The starting design is a 68-residue minibinder set against a TIGR03067 domain-containing protein from Hyphomicrobiales.

Target: MTRRLRACALALAAFLAGAGDGLAQSPGDTLTRWGLIGTWALDCGQPASGSNGYLSYVRHPGGRVTHERDFGDRRDSNEVQRAQTGRGGALELVVHFAGLGHSRRYTLVMGLDGRIKAIANSRVDGSEVTIRDGRFTANGQEAPWQVRCR

Starting binder: QKKKLSDEEAEELINRMMFFYLVYGGFSKDEKDLDEYVDSVLSENGVDKKQSKKLKKIFKKEFFEPNQ

Computed backbone of the complex, before any changes:
Amino acid sequence: MTRRLRACALALAAFLAGAGDGLAQSPGDTLTRWGLIGTWALDCGQPASGSNGYLSYVRHPGGRVTHERDFGDRRDSNEVQRAQTGRGGALELVVHFAGLGHSRRYTLVMGLDGRIKAIANSRVDGSEVTIRDGRFTANGQEAPWQVRCR
Amino acid sequence: QKKKLSDEEAEELINRMMFFYLVYGGFSKDEKDLDEYVDSVLSENGVDKKQSKKLKKIFKKEFFEPNQ
Repeated sequence: MTRRLRACALALAAFLAGAGDGLAQSPGDTLTRWGLIGTWALDCGQPASGSNGYLSYVRHPGGRVTHERDFGDRRDSNEVQRAQTGRGGALELVVHFAGLGHSRRYTLVMGLDGRIKAIANSRVDGSEVTIRDGRFTANGQEAPWQVRCR
Repeated sequence: QKKKLSDEEAEELINRMMFFYLVYGGFSKDEKDLDEYVDSVLSENGVDKKQSKKLKKIFKKEFFEPNQ
């Protein structure tokens, strides 16, 4: 019989706020603290489209977070499997894209102006690296900053 | 309404497609899915037919042959 649990659950978390440092925090707690919860786009003044997707991180009961994408003519909802703060205050994020049958790992940074940027992206196993050091591996262009719309 | 994008506008559109398809689309490398996405984005941005063909070729080359 296992505890189930939060990978890092301890006394701090019992009643008050969930996990402490020795415990795995829920995605909801981590993403709220880091500031990712909300809706992001490249241009908040334009409607959702294939070239201006609205990317939301929605907190649910139990500390679950969904990554919800709105491209205007199609929408989906994907589960955030892991979220943790890494070196330099960067956010490590794993999202499962059920419609595609795989998960991807992201590293996000937040600028001083409150914008966010993906500086790394790959499959969870490290294959299919699409962003490295803040640039697309396909063509070397800088990955764009996203603005909070709400 | 169809138009020809400037070089800067075309580069930005390529950048957006890379971002949404590679990073937040999580789309498969199925060429049909990629074709449909790119065609949709070029159409919604009003890009003329000739330039759309050029930009689609550029995007697919960068996507499938990333050793550049």

The binder's first helix and following loop lay Phe19, Phe20, Val23 and Tyr24 across the target's strands and loops. Its second helix rests against target Gly50 and Ser51, and its tail reaches target Ala138. Nothing here is measured: all structures and outcomes are computed. Each trial modifies the best design so far and is compared with it.

Problem: Does F27R help or hurt?

Solution: Neither, by prediction, and it is set aside. Binder loop residue Phe27 only grazes target Leu100, so there is probably little to lose. Arginine brings positive charge near target Arg74, an unpromising pairing.

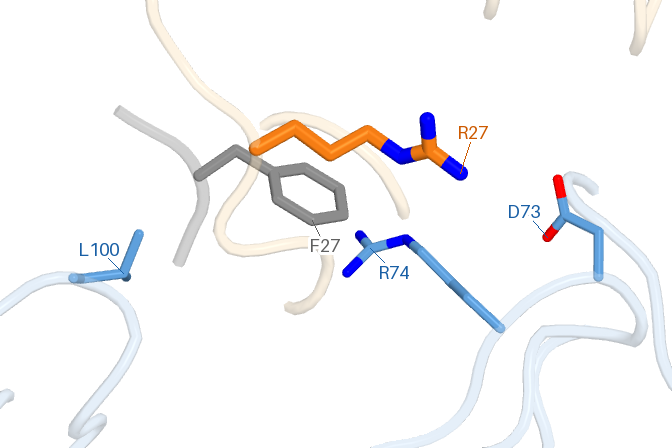
F27R near target Asp73, Arg74 and Leu100, with the old side chain gray, the new one orange and target residues blue. These views use one predicted model apiece and draw its polar contacts as dashes; the text follows the consensus of the predictions, so the two can differ.

Problem: Is the binder worse after R16K+M18L+S40K?

Solution: No, it is predicted to bind better, and all three changes are kept. In the first helix, Lys16 still meets target Leu42 and Ser51 but loses arginine's hydrogen bond, while Leu18 takes over methionine's contact with target Phe136 and Ala138. In the second, Lys40 forms a salt bridge with target Asp73, which serine hardly reached. That pairing may help, though no change is isolated.

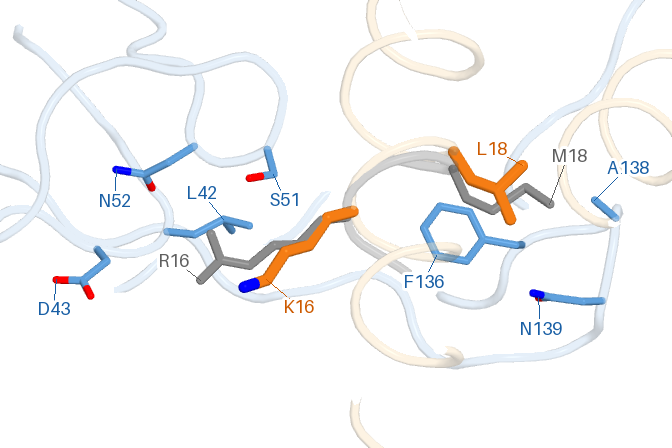
R16K+M18L beside target Leu42, Ser51, Phe136 and Ala138.

Problem: Good or bad for binding: K16Q+F19M+Y37R?

Solution: Very bad, as modelled, and the set is dropped. The variant cannot be placed reliably. Previously, binder Lys16 met target Leu42 and Ser51, Phe19 lay against target Phe136, Pro144 and Gln146, and Tyr37 hydrogen-bonded to the backbone of target Gly50. Any of these could matter.

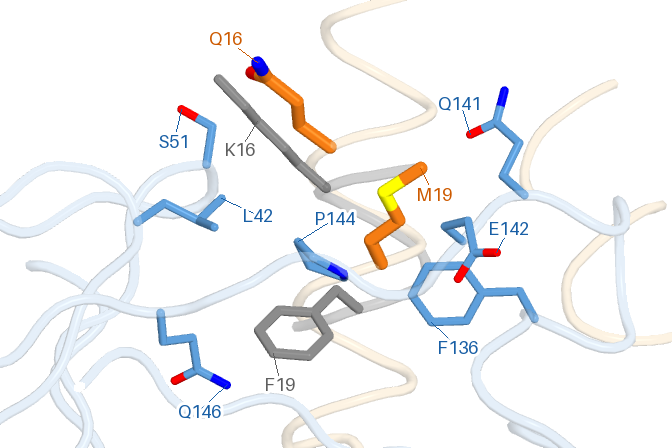
K16Q+F19M beside target Leu42, Ser51, Phe136 and Pro144.

Problem: I can only afford variants that improve binding. Does G25P qualify?

Solution: It qualifies; predicted binding goes up, and it is kept. Binder Gly25 merely brushes target Arg69 and Leu100. Proline nestles against target Phe97, Leu100 and Arg104, and makes a backbone hydrogen bond to Arg69 as binder Gly26 loses its own. The ring probably fills a largely hydrophobic niche and may stiffen the loop.

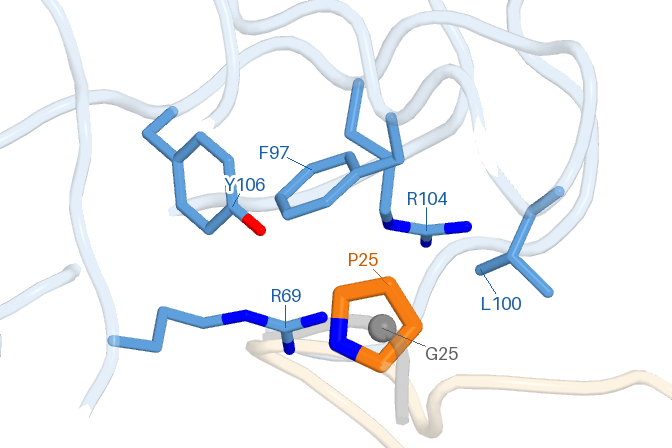
G25P among target Arg69, Phe97, Leu100 and Arg104.

Problem: Rate F19M+N67V: helps, hurts or neutral?

Solution: It helps in the prediction, and both changes are kept. Binder Met19 retains target Pro144 and Gln146 but leaves Phe136. In the tail, Val67 preserves the backbone hydrogen bond with target Thr137 and trades asparagine's contacts with target Ala138 for Asn139. Binder Gln68 now bonds to Thr137 too, perhaps securing the tail. Since methionine is tolerated here, the earlier setback more likely involved K16Q or Y37R.

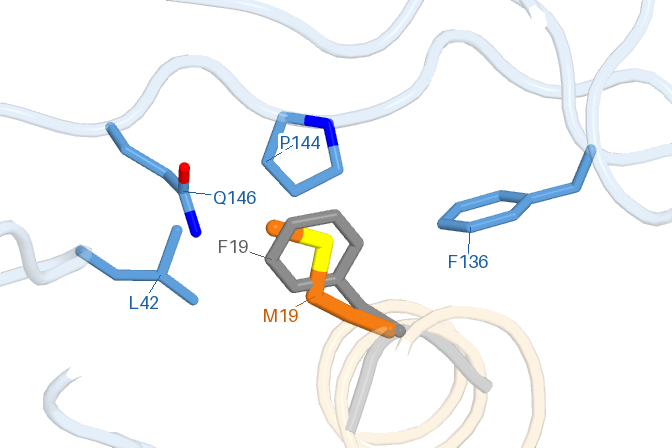
F19M beside target Leu42, Phe136, Pro144 and Gln146.

Problem: Would L13V+L18F+V67P be a gain or a loss?

Solution: A large predicted loss, so it is discarded. The binder shifts. Val13 loses leucine's faint touch on target Ser51, Phe18 adds contact with target Asn139, and Pro67 lets go of the target. Proline has no backbone NH to donate, which could explain the lost bond to target Thr137, though the other changes may contribute.

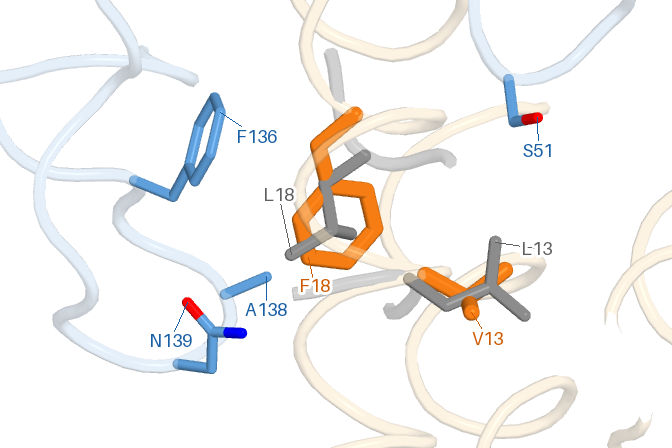
L13V+L18F beside target Ser51, Phe136, Ala138 and Asn139.

Problem: Does N15S help or hurt?

Solution: It hurts predicted binding, so Asn15 stays. From the first helix, this asparagine leans on target Phe136 and Gln141 and hydrogen-bonds to Asn139 and Gln141. Serine retains only the Gln141 bond, apparently too short to span the site.

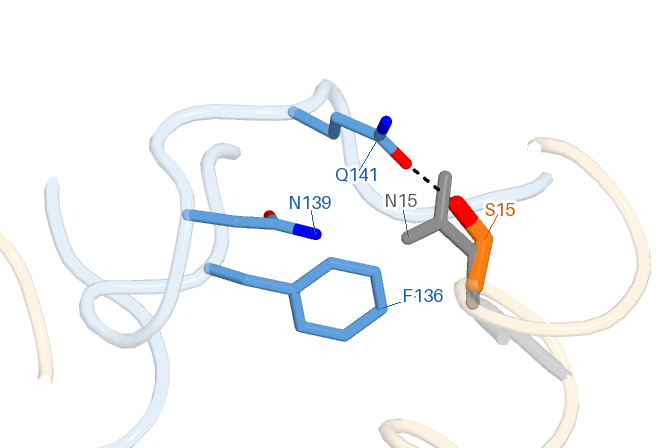
N15S beside target Phe136, Asn139 and Gln141.

Problem: Is the binder worse after N15R+K16D+K40L?

Solution: Yes, it is predicted to bind far worse, and the set is dropped. No dependable placement emerges. The changes remove binder Asn15's hydrogen-bonding amide, reverse the charge beside target Leu42 and Ser51, and take away the positive charge near target Asp73. Their effects cannot be separated.

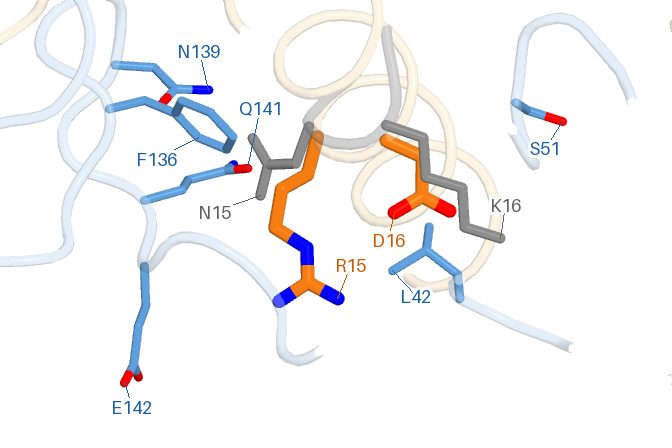
N15R+K16D beside target Leu42, Ser51, Asn139 and Gln141.

Problem: Good or bad for binding: F27K+E65M?

Solution: Very bad, by prediction, and neither is kept. Binder Phe27 by now lies against target Arg69, Phe71, Arg74, Arg75 and Asp76. Lysine holds no steady contact there, while Met65 in the tail settles against target Ala138. Binder Val23 also loses its backbone bond to target Tyr106. A ring probably suits this arginine-rich patch better than another positive charge; F27R was neutral when the ring had little contact to lose.

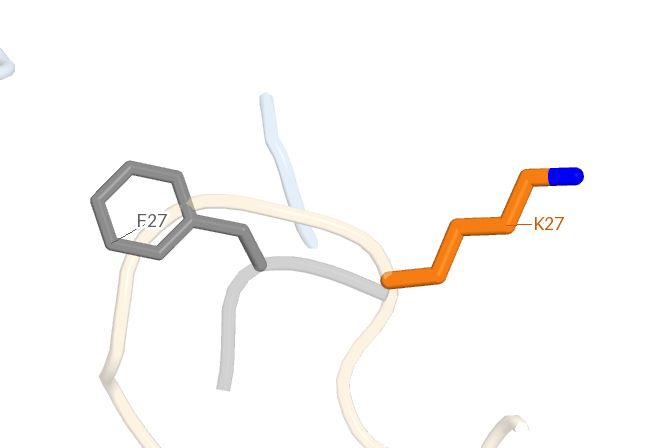
F27K, shown with the two binders overlaid.

Problem: On my improvements-only budget, does E11K+E44P qualify?

Solution: It doesn't; predicted binding falls sharply, with no trustworthy placement. Binder Glu11 only skims target Gln141, and Glu44 only skims target Ser49 and Gly50, so lost contacts explain little. Proline may disrupt the second helix, though the charge reversal could also matter.

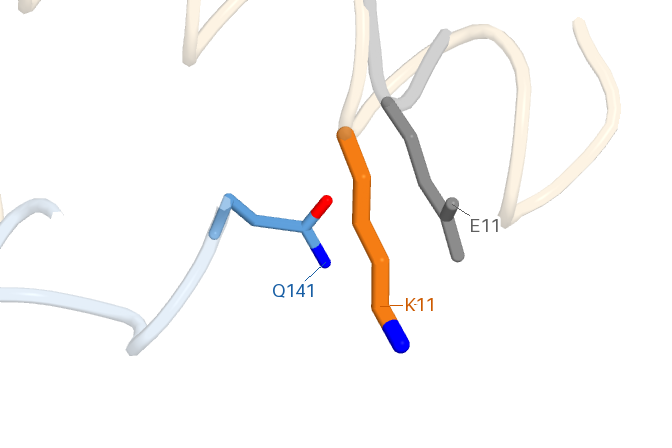
E11K beside target Gln141.

Problem: Rate K16E+F27Y+Q68I: helps, hurts or neutral?

Solution: It hurts greatly in the model and is dropped. The binder's position becomes uncertain. The changes put an acid beside target Leu42 and Ser51, add a hydroxyl to the ring near target Arg74, and replace the terminal residue resting on target Thr137. Every variant lacking a positive charge at binder position 16 has fared badly, but each carried other changes.

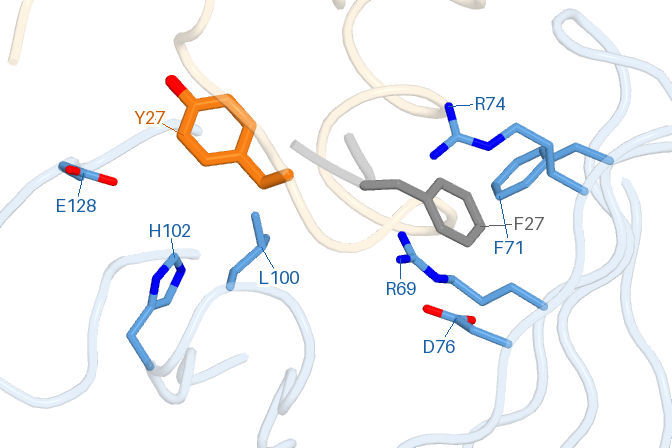
F27Y overlaid near target Arg69, Phe71, Arg74 and Asp76.

Problem: Would N45Y be a gain or a loss?

Solution: A large predicted loss, so Asn45 stays. This second-helix residue hydrogen-bonds to target Ser51, whereas tyrosine merely rests against it. Binder Glu62 also loses touch with target Ala138. The site seems to prefer a compact polar partner, although the contacts hardly explain so large a drop.

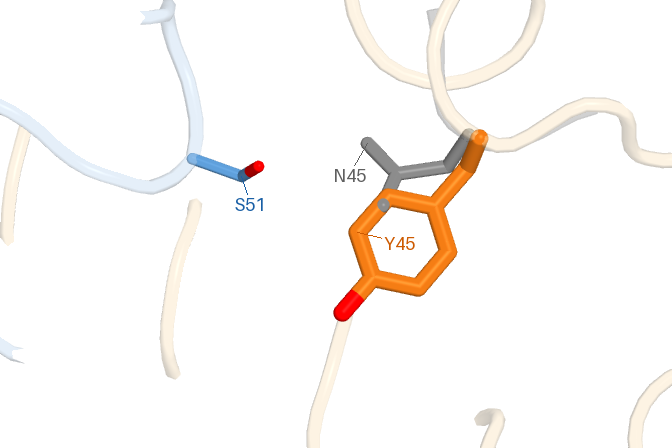
N45Y beside target Ser51.

Problem: Does E11L+E62Q help or hurt?

Solution: Neither, as computed, and the pair is set aside. Binder Leu11 gains contact with target Gln141. In the third helix, Gln62 reproduces glutamate's contact with target Ala138 and hydrogen bond to Asn139, suggesting that the charge is dispensable.

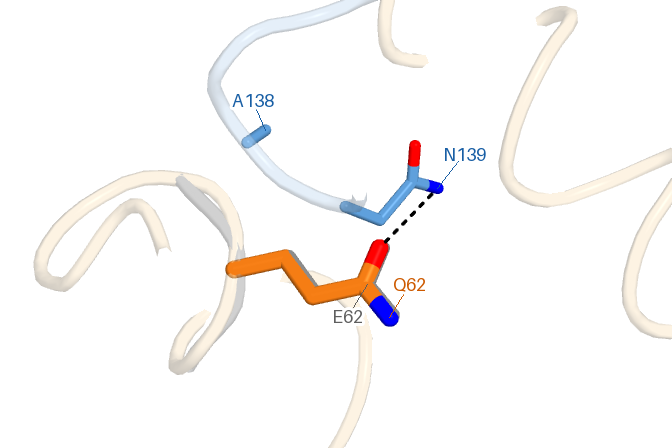
E62Q beside target Ala138 and Asn139.

Problem: Is the binder worse after L18F+M19A+E62D?

Solution: Yes, it is predicted to bind worse, and the set is dropped. Binder Phe18 adds contact with target Asn139, but Ala19 no longer reaches target Gln146, and Asp62 loses target Ala138 and the Asn139 hydrogen bond. Binder Asn15 loses its bond to Asn139 too. Shortened side chains or crowding by the new ring could be responsible.

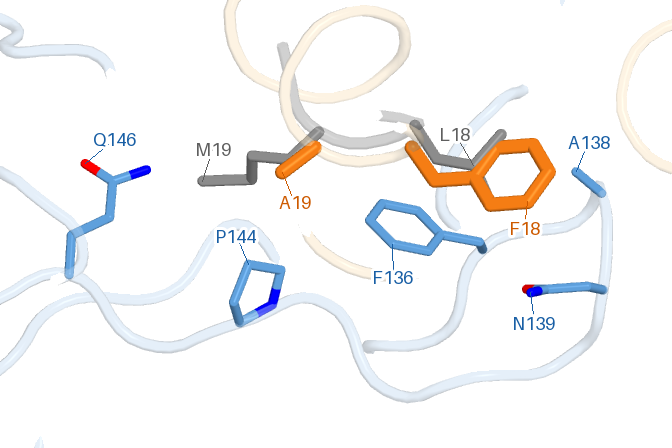
L18F+M19A beside target Phe136, Asn139, Pro144 and Gln146.

Problem: Good or bad for binding: K16R?

Solution: Neither, by prediction, so Lys16 stays. Arginine keeps the contacts with target Leu42 and Ser51 and restores the hydrogen bond to Ser51's backbone, to no evident benefit. This suggests the earlier gain owed more to M18L or S40K.

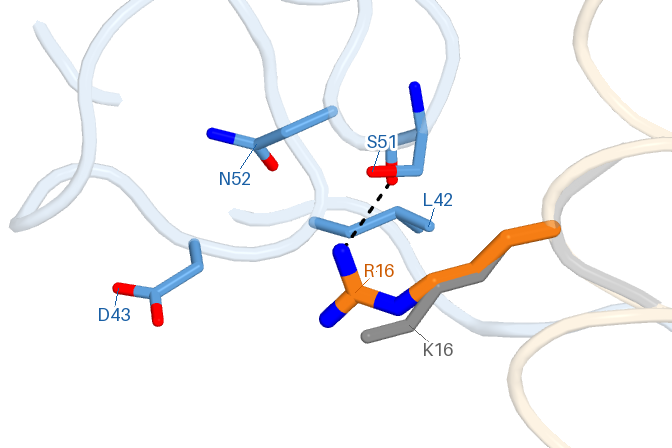
K16R beside target Leu42, Asp43, Ser51 and Asn52.

Problem: If I pay only for improved binding, does F20A+Y24L qualify?

Solution: It doesn't; predicted binding drops steeply. Binder Phe20 spans target Leu42, Gly50 through Gly53, and Phe71, while alanine reaches only Phe71. Binder Leu24 keeps the backbone bond to target Arg69 but abandons tyrosine's site among target Leu55, His67 and Tyr106. The binder shifts, probably because smaller side chains cannot fill the space left by the rings.

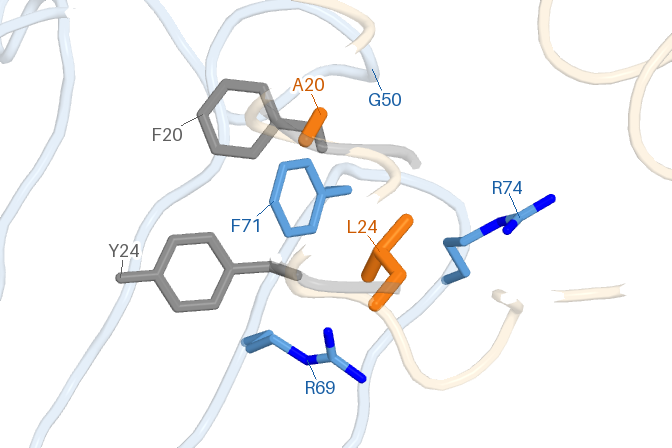
F20A+Y24L, with the binders overlaid, near target Gly50, Arg69, Phe71 and Arg74.

The best design overall carries R16K+M18L+F19M+G25P+S40K+N67V. It is predicted to bind far better than the start, with a confidently modelled interface.

Final binder: QKKKLSDEEAEELINKMLMFYLVYPGFSKDEKDLDEYVDKVLSENGVDKKQSKKLKKIFKKEFFEPVQ

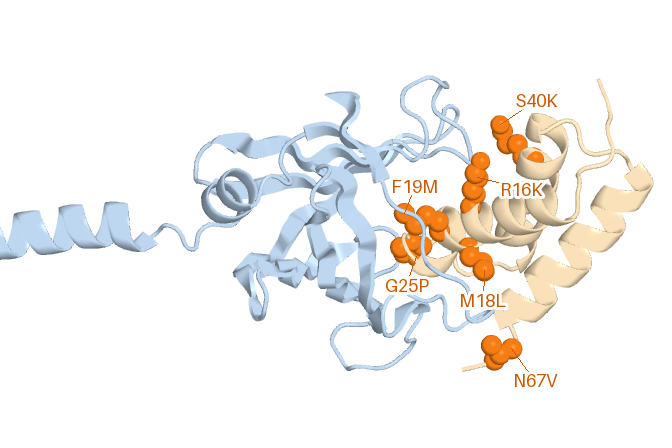
The final complex, with the target pale blue, the binder pale orange and side chains that differ from the start as orange spheres.

For this target, the predictions favor a hydrophobic center: aromatic rings at binder positions 20, 24 and 27, supported by Leu18, Met19 and Val23, with Pro25 against target Phe97 and Leu100. Around it, they favor Asn15 bonding to target Asn139 and Gln141, and Asn45 bonding to target Ser51. Lysine or arginine serves at binder position 16, and glutamate or glutamine at 62. Lys40 near target Asp73 and a tail bonded to the backbone of target Thr137 also appear useful.

Single changes argue for keeping Pro25 and against shortening Asn15 or putting a bulky ring in place of Asn45. Less certainly, since these changes came in groups, the predictions discourage shrinking the central rings, putting lysine at 27 or an acid at 16, and introducing proline at 44 or 67.